# A nanobody against an SMI1/KNR4 family protein

Let us begin with a tryptophan. It sits in a loop of our target, an SMI1/KNR4 family protein from Flavobacterium, beside strands that carry both aromatic and acidic side chains. Our binder is a nanobody, numbered straight along its chain, as is the target. Every structure and binding effect here is computed, and none is measured.

Here is the target: MKKIEFRKIDFSYGSLSEEKIIYAYGLDYDSLNEKHKSLFQIAWQGWTVQEVQLIINESKNLTGKEIYDYVVPGTELTISVDKDYAYFFDWKTPQEEEDFKWTFNEFIDFMEAFKDFISKNRPTD

And here is the starting binder: EVQLVESGGGLVQAGGSLRLSCVASGISISKKAMAWYRQPPGNERDWVATIATNMTEYADSVKGRFTVSRDNAKNTLYLQMNSLEPEDTATYYCWDVMFKIWGQGTLVTVSS

A model of the two together, with the target as the first chain:
Amino acid sequence: MKKIEFRKIDFSYGSLSEEKIIYAYGLDYDSLNEKHKSLFQIAWQGWTVQEVQLIINESKNLTGKEIYDYVVPGTELTISVDKDYAYFFDWKTPQEEEDFKWTFNEFIDFMEAFKDFISKNRPTD
Amino acid sequence: EVQLVESGGGLVQAGGSLRLSCVASGISISKKAMAWYRQPPGNERDWVATIATNMTEYADSVKGRFTVSRDNAKNTLYLQMNSLEPEDTATYYCWDVMFKIWGQGTLVTVSS
């Protein structure tokens, strides 16, 4: 019933500076279910429209048997994309299979929606 | 068939340098995330470094001394190891995060 929802997340818990709030862009954890466990790690303060668009472009430019890997910085989440699927891994544990996969079009739709969320919620400089 | 083959290990004195190679076949590594791990004798494998198109990261214990790189034309991953210490003694493995495969490893022994 719940849809995956995006969230601007306060990452200030470890900050010693009272004057700075650290935000990350990721998912509403209450909207996730157990089959998407690796997505908990998508939250990252460095997400921009440009970074998400780069992933979309690299994915759409794949030919043949090429695989594009994106590692979410500071996390153990790796997204591997081929022409048919996007595969989600938690590389910290030497697992023998992906946590889950989406069809290529499902992945692109997700990334476009995430990009739109970032565009609306990240302050412009 | 995807294969990873490490080479370049050997015996070296503390303070010395080695360059390890990992030749991949069956996949192109140019857009992939690749990693180096090491397994000291009698211990678990430890992460050393990761390279992807968007990032390069190092374990704190090797930062500033080790450099990961790749040559896409040769489909080869490198680990340049400088200022080697006896604690760097281990079997070094390259790793493909998607296929979760290891090569056979290359032994590095650093003597004092």
């Amino acid at each position: 019933m719940k849809k995956i929802e995006f969230r601007k997340i306060d990452f200030s818990y470890g900050s010693l500076s009272e004057e700075k709030i650290i935000y990350a862009y990721g998912l509403d954890y209450d909207s996730l279910n157990e089959k998407h466990k690796s997505l908990f790690q998508i939250a990252w303060q460095g997400w921009t429209v440009q970074e998400v668009q780069l992933i979309i472009n690299e994915s759409k430019n794949l030919t043949g048997k090429e695989i594009y890997d994106y590692v979410v910085p500071g996390t153990e989440l790796t997204i591997s994309v081929d022409k048919d699927y996007a595969y989600f891994f938690d590389w910290k544990t030497p697992q023998e299979e992906e946590d889950f996969k989406w069809t290529f079009n499902e992945f692109i739709d997700f990334m476009e929606a995430f990009k739109d969320f970032i565009s609306k919620n990240r302050p412009t400089d | 068939e995807v294969q990873l083959v490490e080479s370049g290990g050997g015996l070296v004195q503390a303070g010395g340098s080695l360059r390890l190679s990992c030749v991949a076949s069956g996949i192109s590594i140019s857009k992939k995330a690749m990693a180096w791990y090491r397994q000291p004798p009698g211990n678990e494998r430890d992460w050393v470094a990761t390279i992807a198109t968007n990032m390069t990261e190092y374990a704190d214990s090797v930062k500033g001394r080790f450099t990961v790189s790749r040559d896409n034309a040769k489909n080869t991953l490198y680990l340049q190891m400088n200022s080697l210490e006896p604690e760097d003694t281990a079997t070094y493995y390259c790793w493909d995060v998607m296929f979760k495969i290891w090569g056979q490893g290359t032994l590095v022994t650093v003597s004092s």

That tryptophan is the target's W91, and the binder's W47 and V97 rest against it. The binder's CDR1 loop forms backbone hydrogen bonds with the target's strand at D69, CDR2 meets Y70 and V71, and CDR3 reaches from I67 across to P94. At each step, a script makes one or more swaps in the best design so far, the current lead.

Step 1. We swap T to P at position 53 in CDR2 and K to N at position 100 in CDR3. The threonine only grazes the target's Y68 and D69, and the lysine only grazes P94, Q95 and E96. If both swaps are applied, binding is predicted to go up, so this becomes the current lead. The binder's P53 now rests on the target's Y68, while N100 lies against Q95 and hydrogen bonds to its backbone. Either firmer contact could explain the gain.

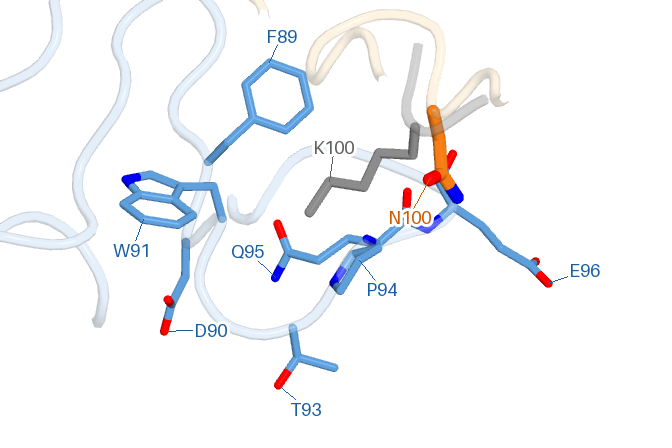
K to N at position 100, with the old side chain gray, the new one orange, and target residues including P94, Q95 and E96 blue. These views use one predicted model apiece and draw its polar contacts as dashes; the description keeps to bonds found in a majority of the models.

Step 2. Next come A to V at position 33, N to R at 54 and M to Y at 55. The alanine lies on the target's D69, the asparagine meets Y70 and the backbone of V71, and the methionine covers V71. When binding is assessed, the variant is predicted to bind far less strongly than the current lead. No reliable pose emerges. All three side chains grow, so crowding is plausible.

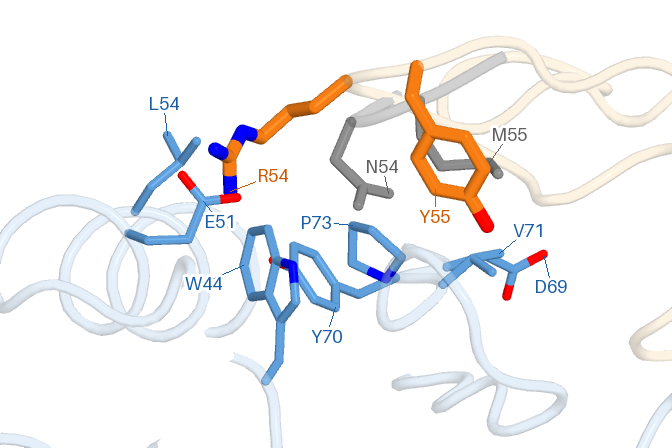
N to R at 54 and M to Y at 55, overlaid on the earlier pose near the target's Y70 and V71.

Step 3. We try K to F at position 31, K to Y at 32 and M to W at 98. The lysines form salt bridges, the first with the target's E58 and E66, the second with D69. The methionine lies among I67, S80, Y87 and F89. This variant is thought to be far less able to bind, and its placement is uncertain. Aromatic rings cannot replace those charge pairs, though the bulky tryptophan may also matter.

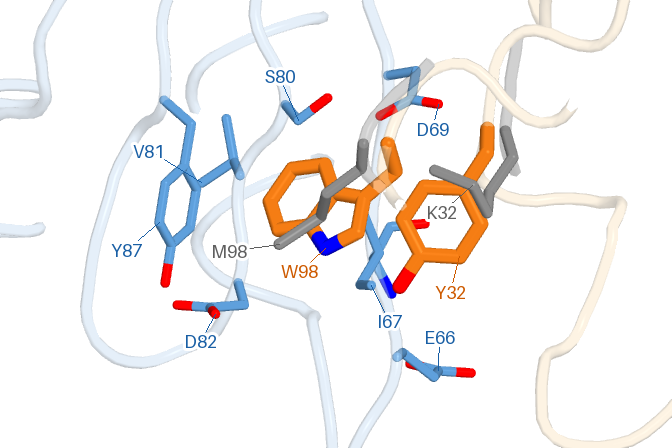
M to W at 98 and K to Y at 32, overlaid on the earlier pose near the target's I67, D69 and Y87.

Step 4. Now a single swap, A to S at position 33, where the binder touches the target's D69 and makes a backbone hydrogen bond to it. Once this is made, the binder is expected to grip about as tightly as the current lead, which stays. Serine keeps the same contacts, and its hydroxyl apparently adds little.

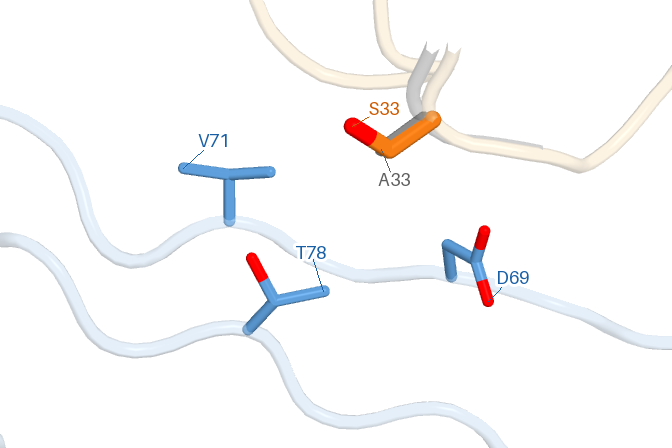
A to S at position 33, beside the target's D69, V71 and T78.

Step 5. We swap N to Y at position 54, E to D at 57 and F to R at 99. The asparagine meets the target's Y70 and V71, the glutamate hydrogen bonds to the backbone of G74, and the phenylalanine rests on I67. With these applied, predicted binding falls sharply, and the model cannot settle on a pose. Each swap could disturb a contact, so we cannot single one out.

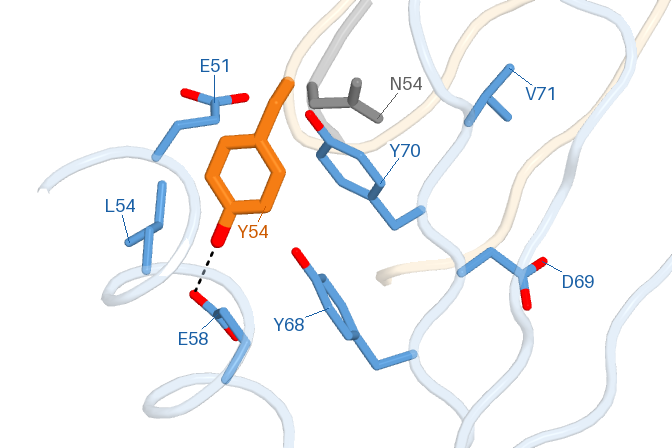
N to Y at position 54, near the target's Y68, Y70 and V71.

Step 6. Take N to H at position 54 and N to S at 100. These asparagines hydrogen bond to the target's backbone, at V71 and Q95 respectively. Assessed against the current lead, the variant is predicted to bind less strongly. Histidine trades the target's Y70 and V71 for L54 and Y68, hydrogen bonding to the latter. Serine keeps the bond to Q95 but loses the packing. Either change may be costly.

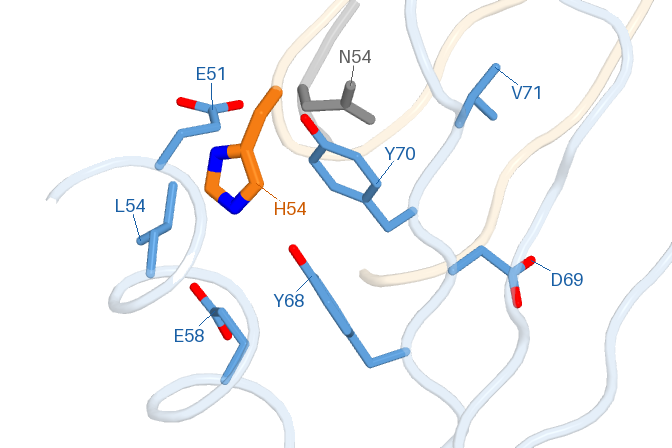
N to H at position 54, among the target's L54, Y68, Y70 and V71.

Step 7. Here we have A to I at position 33 and A to P at 52. These alanines touch the target's D69 and V71, respectively. The pair is thought to leave the binder much less able to bind, with no dependable pose. Isoleucine branches right beside the backbone, and proline restricts a loop's shape, so either might upset the fit along this strand.

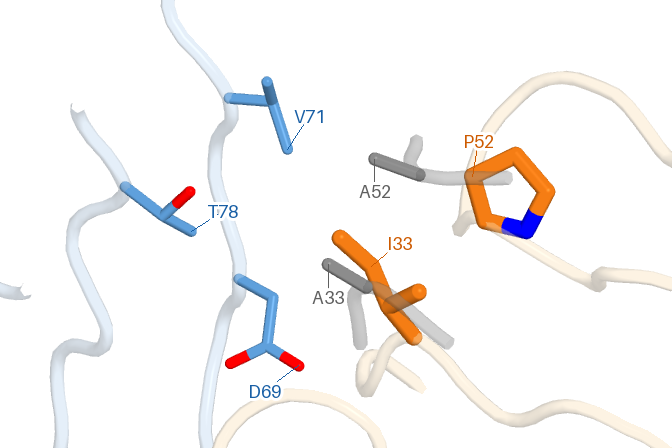
A to I at 33 and A to P at 52, beside the target's D69, V71 and T78.

Step 8. We swap K to H at position 32, A to P at 33 and A to F at 52. The lysine touches the target's I67 and pairs with D69, while the alanines meet D69 and V71. Once these are made, the modelled grip is far looser, and the pose is unresolved. Histidine is mostly uncharged, proline has no backbone NH to donate, and phenylalanine needs room. Any of these could contribute.

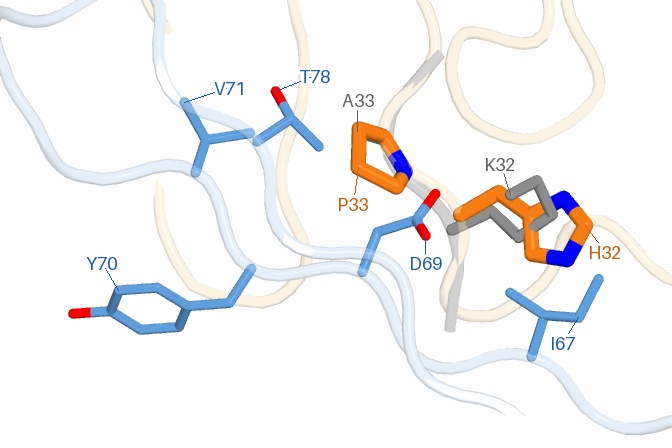
K to H at 32 and A to P at 33, overlaid on the earlier pose near the target's I67 and D69.

Step 9. A to S at position 33 returns, now with F to M at 99. The old residues sit on the target's D69 and I67, respectively. If we apply both, binding is predicted to go down. Serine keeps its contacts, but methionine hardly reaches I67, and a new hydrogen bond from the binder's Y37 to the target's W91 backbone does not compensate. Since serine alone made little difference, losing the aromatic ring is the likely cause.

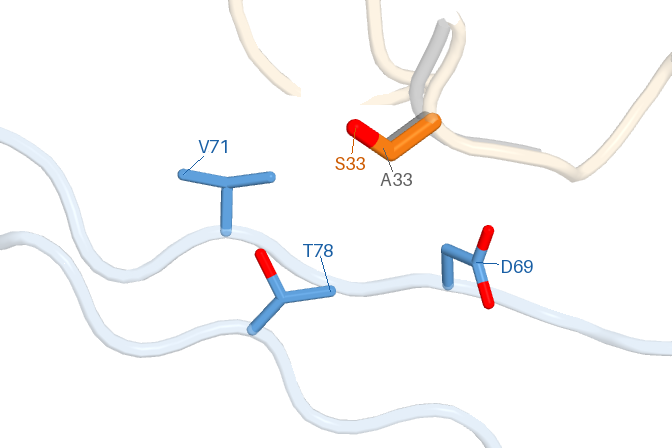
A to S at position 33, with the target's D69, V71 and T78.

Step 10. We swap M to L at position 34, V to L at 97 and M to R at 98. Position 34 has no lasting target contact, the valine touches the target's F89 and W91, and position 98 lies among I67, S80, Y87 and F89. On assessment, this variant is predicted to bind more strongly, and it becomes the current lead. The binder's L34 still makes no steady contact, while L97 additionally reaches the target's T78. R98 keeps the hydrophobic neighbors, hydrogen bonds to S80 and forms a salt bridge with D82. Arginine's long stem and charged tip seem suited to this mixed patch, though the swaps share the credit. Meanwhile, the binder's K31 loses its bridge to E66, and K32 its packing on D69.

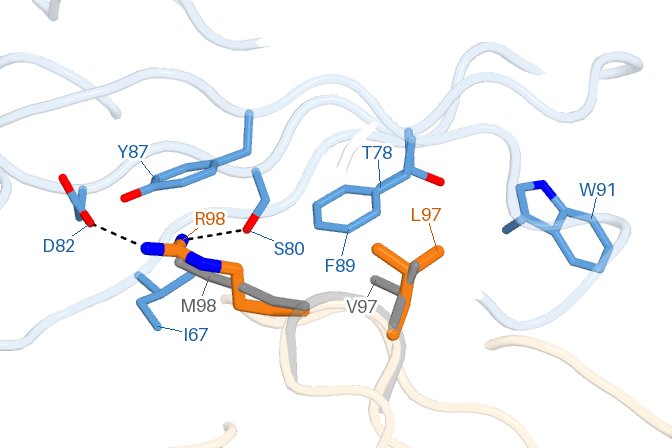
M to R at 98 and V to L at 97, near the target's T78, S80, D82, F89 and W91.

Step 11. Next are K to R at position 32 and M to L at 55. The lysine touches the target's I67 and pairs with D69, and the methionine covers V71. The variant is thought to be about as able to bind as the current lead, which we keep. Arginine preserves the lysine's contacts, and leucine adds the target's P73. The binder's P53 and E57 also gain contacts, without a clear benefit.

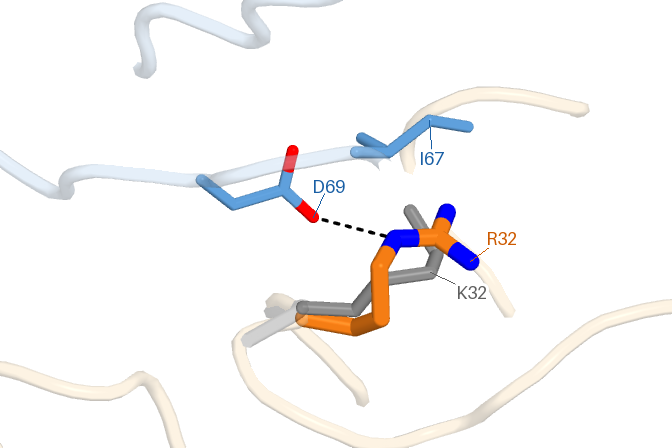
K to R at position 32, beside the target's I67 and D69.

Step 12. We swap K to R at both positions 31 and 32. The first lysine pairs with the target's E58, rests on Y68 and bonds backbone to backbone with D69. The second meets I67 and D69. Once both are changed, the predicted grip is about as tight as before, and the lead stays. Those contacts survive, and the binder's R31 adds a bridge to the target's E66. Either positive side chain seems to serve.

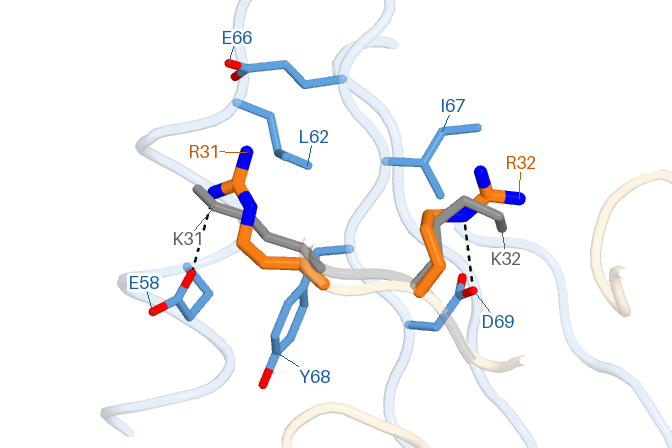
K to R at 31 and 32, near the target's E58, E66, Y68 and D69.

Step 13. Now A to L at position 33, by itself. The alanine's only partner is the target's D69. If leucine goes in, binding is predicted to rise, and we carry it forward. Leucine keeps the backbone hydrogen bond and extends to the target's W91. The binder's M55 and E57 also settle against W91, and Y37 against P94, although W95 leaves W91 and N100 loses its bond to Q95. Leucine probably fills a gap beside the tryptophan ring.

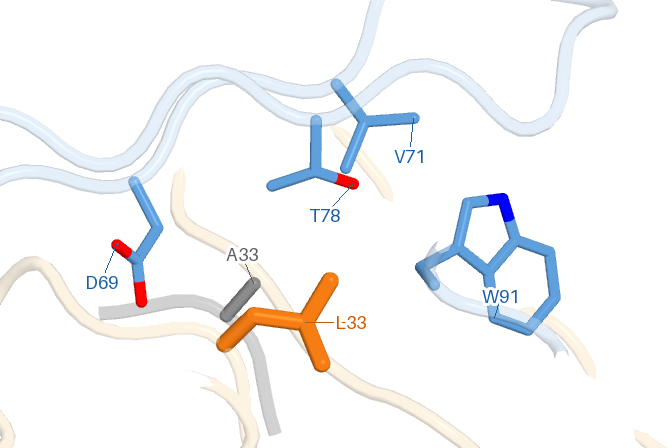
A to L at position 33, with the target's D69, T78 and W91.

Step 14. We try L to I at position 33 and N to G at 54. The leucine spans the target's D69 and W91, and the asparagine holds Y70 and V71. Assessed for binding, the variant is predicted to be far weaker than the current lead. Isoleucine keeps D69 but touches T78 instead of W91, and glycine makes no lasting contact. The binder's W47, M55 and E57 also leave the target's W91, while N100 regains its bond to Q95. Two anchors appear to loosen together.

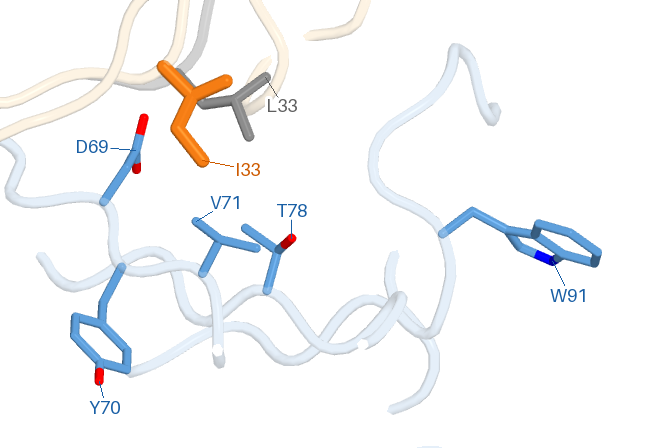
L to I at position 33, among the target's D69, T78 and W91.

Step 15. We swap K to M at position 32, L to W at 33 and R to L at 98. The lysine pairs with the target's D69, the leucine reaches W91, and the arginine binds S80 and D82. This variant is thought to be far less able to bind, and no trustworthy pose is found. Both salt bridges become impossible, and tryptophan may be too large.

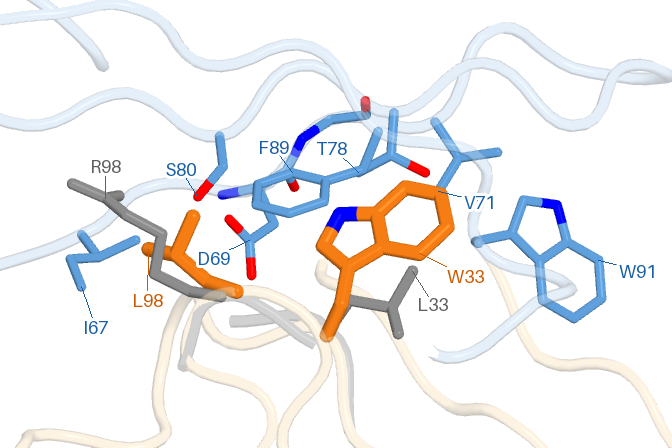
R to L at 98 and L to W at 33, overlaid on the earlier pose near the target's D69, S80 and W91.

Step 16. Consider L to I at position 97, which lies against the target's T78, F89 and W91. Once it is made, the binder is expected to hold on about as tightly as the current lead, so leucine stays. Isoleucine touches the same residues, suggesting that this hydrophobic spot accepts either shape.

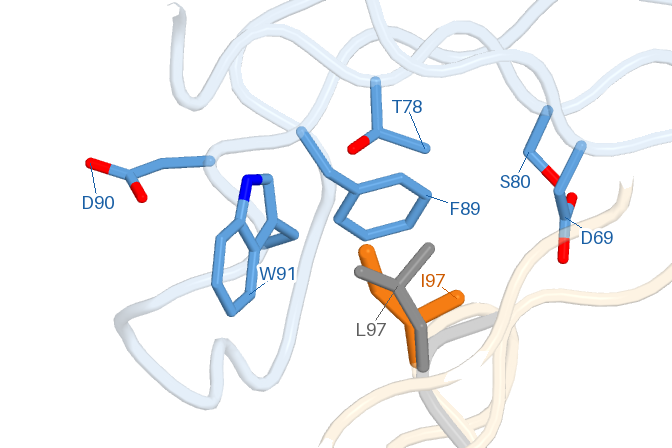
L to I at position 97, beside the target's T78, F89 and W91.

Step 17. We make L to I at position 33 alone, where leucine touches the target's D69 and W91. If this is applied, predicted binding goes down. Isoleucine again trades W91 for T78, and the binder's W47, T50 and M55 lose W91 too, despite new contacts with the target's E58 and K92. Branching near the backbone seems to limit its reach. The drop is smaller than in step 14, suggesting that the asparagine at 54 matters as well.

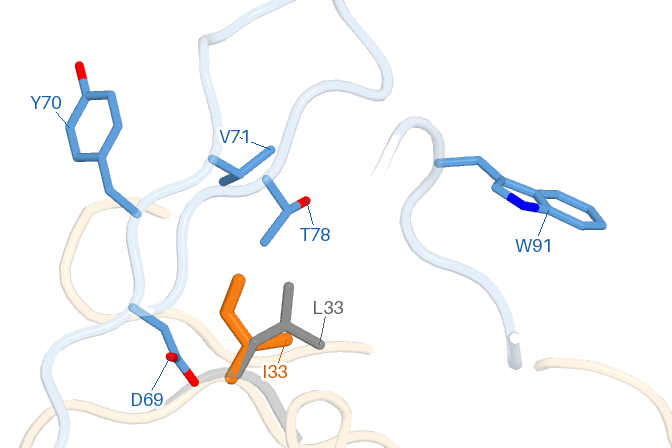
L to I at position 33, with the target's D69, V71, T78 and W91.

Step 18. Take P to V at position 53, N to D at 54 and L to D at 97. The proline rests on the target's Y68 and D69, the asparagine meets Y70 and V71, and the leucine touches T78, F89 and W91. When assessed, the variant is predicted to bind far less strongly, with no credible pose. Adding negative charges near an acidic site, one against aromatic rings, is a plausible cause.

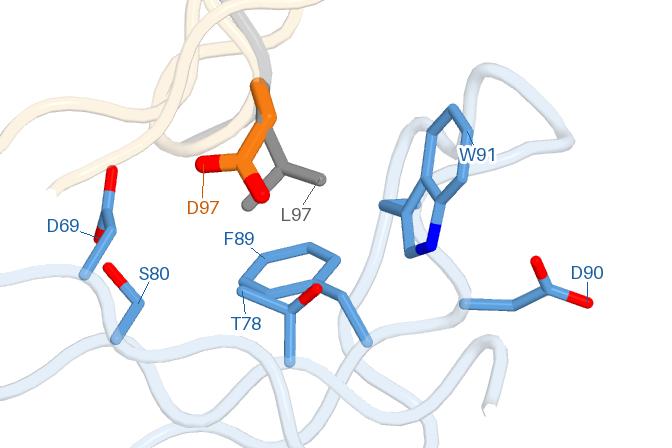
L to D at position 97, overlaid on the earlier pose near the target's T78, F89 and W91.

Step 19. We swap K to E at position 31, T to F at 50 and P to G at 53. The lysine pairs with the target's E58, the threonine touches W91, and the proline lies on Y68 and D69. The result is thought to be much less able to bind, and its position is uncertain. Charge repulsion, crowding and a floppier loop could each play a part.

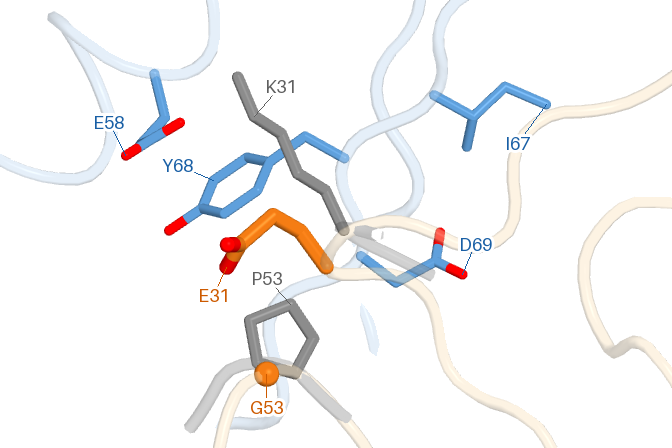
K to E at 31 and P to G at 53, overlaid on the earlier pose near the target's E58, Y68 and D69.

The best design overall comes from step 13 and carries the swaps of steps 1 and 10. It is predicted to bind far better than the start, with a confidently modelled interface.

Here is its sequence: EVQLVESGGGLVQAGGSLRLSCVASGISISKKLLAWYRQPPGNERDWVATIAPNMTEYADSVKGRFTVSRDNAKNTLYLQMNSLEPEDTATYYCWDLRFNIWGQGTLVTVSS

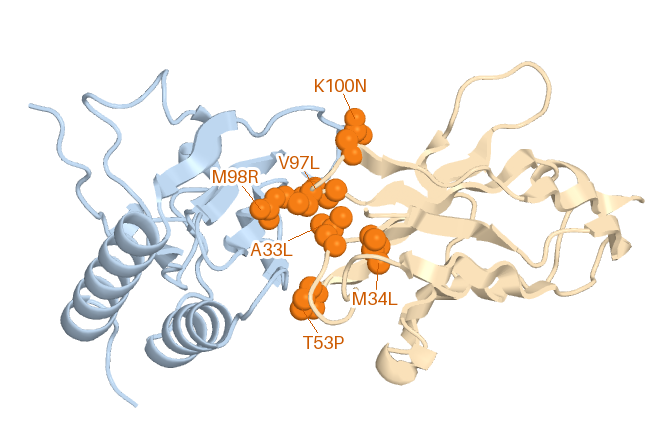
The final complex, with the target pale blue, the binder pale orange, and side chains that differ from the start as orange spheres.

So what does this target want? The predictions favor a binder that surrounds the target's W91, with leucine at position 33, leucine or isoleucine at 97, and support from 47, 50, 55 and 57. They favor lysine or arginine at 31 and 32, facing the target's E58 and D69, with backbone hydrogen bonds from 31 and 33 to D69. Asparagine at 54 and phenylalanine at 99 look worth keeping. Proline at 53, asparagine at 100 and arginine at 98, which reaches the target's D82, belong to favored combinations but were never tested alone.

The predictions argue against isoleucine in place of leucine at 33. More tentatively, since these swaps came in groups, they discourage removing the positive charges, adding acids at 31, 54 or 97, and crowding the target's strands with new aromatic rings.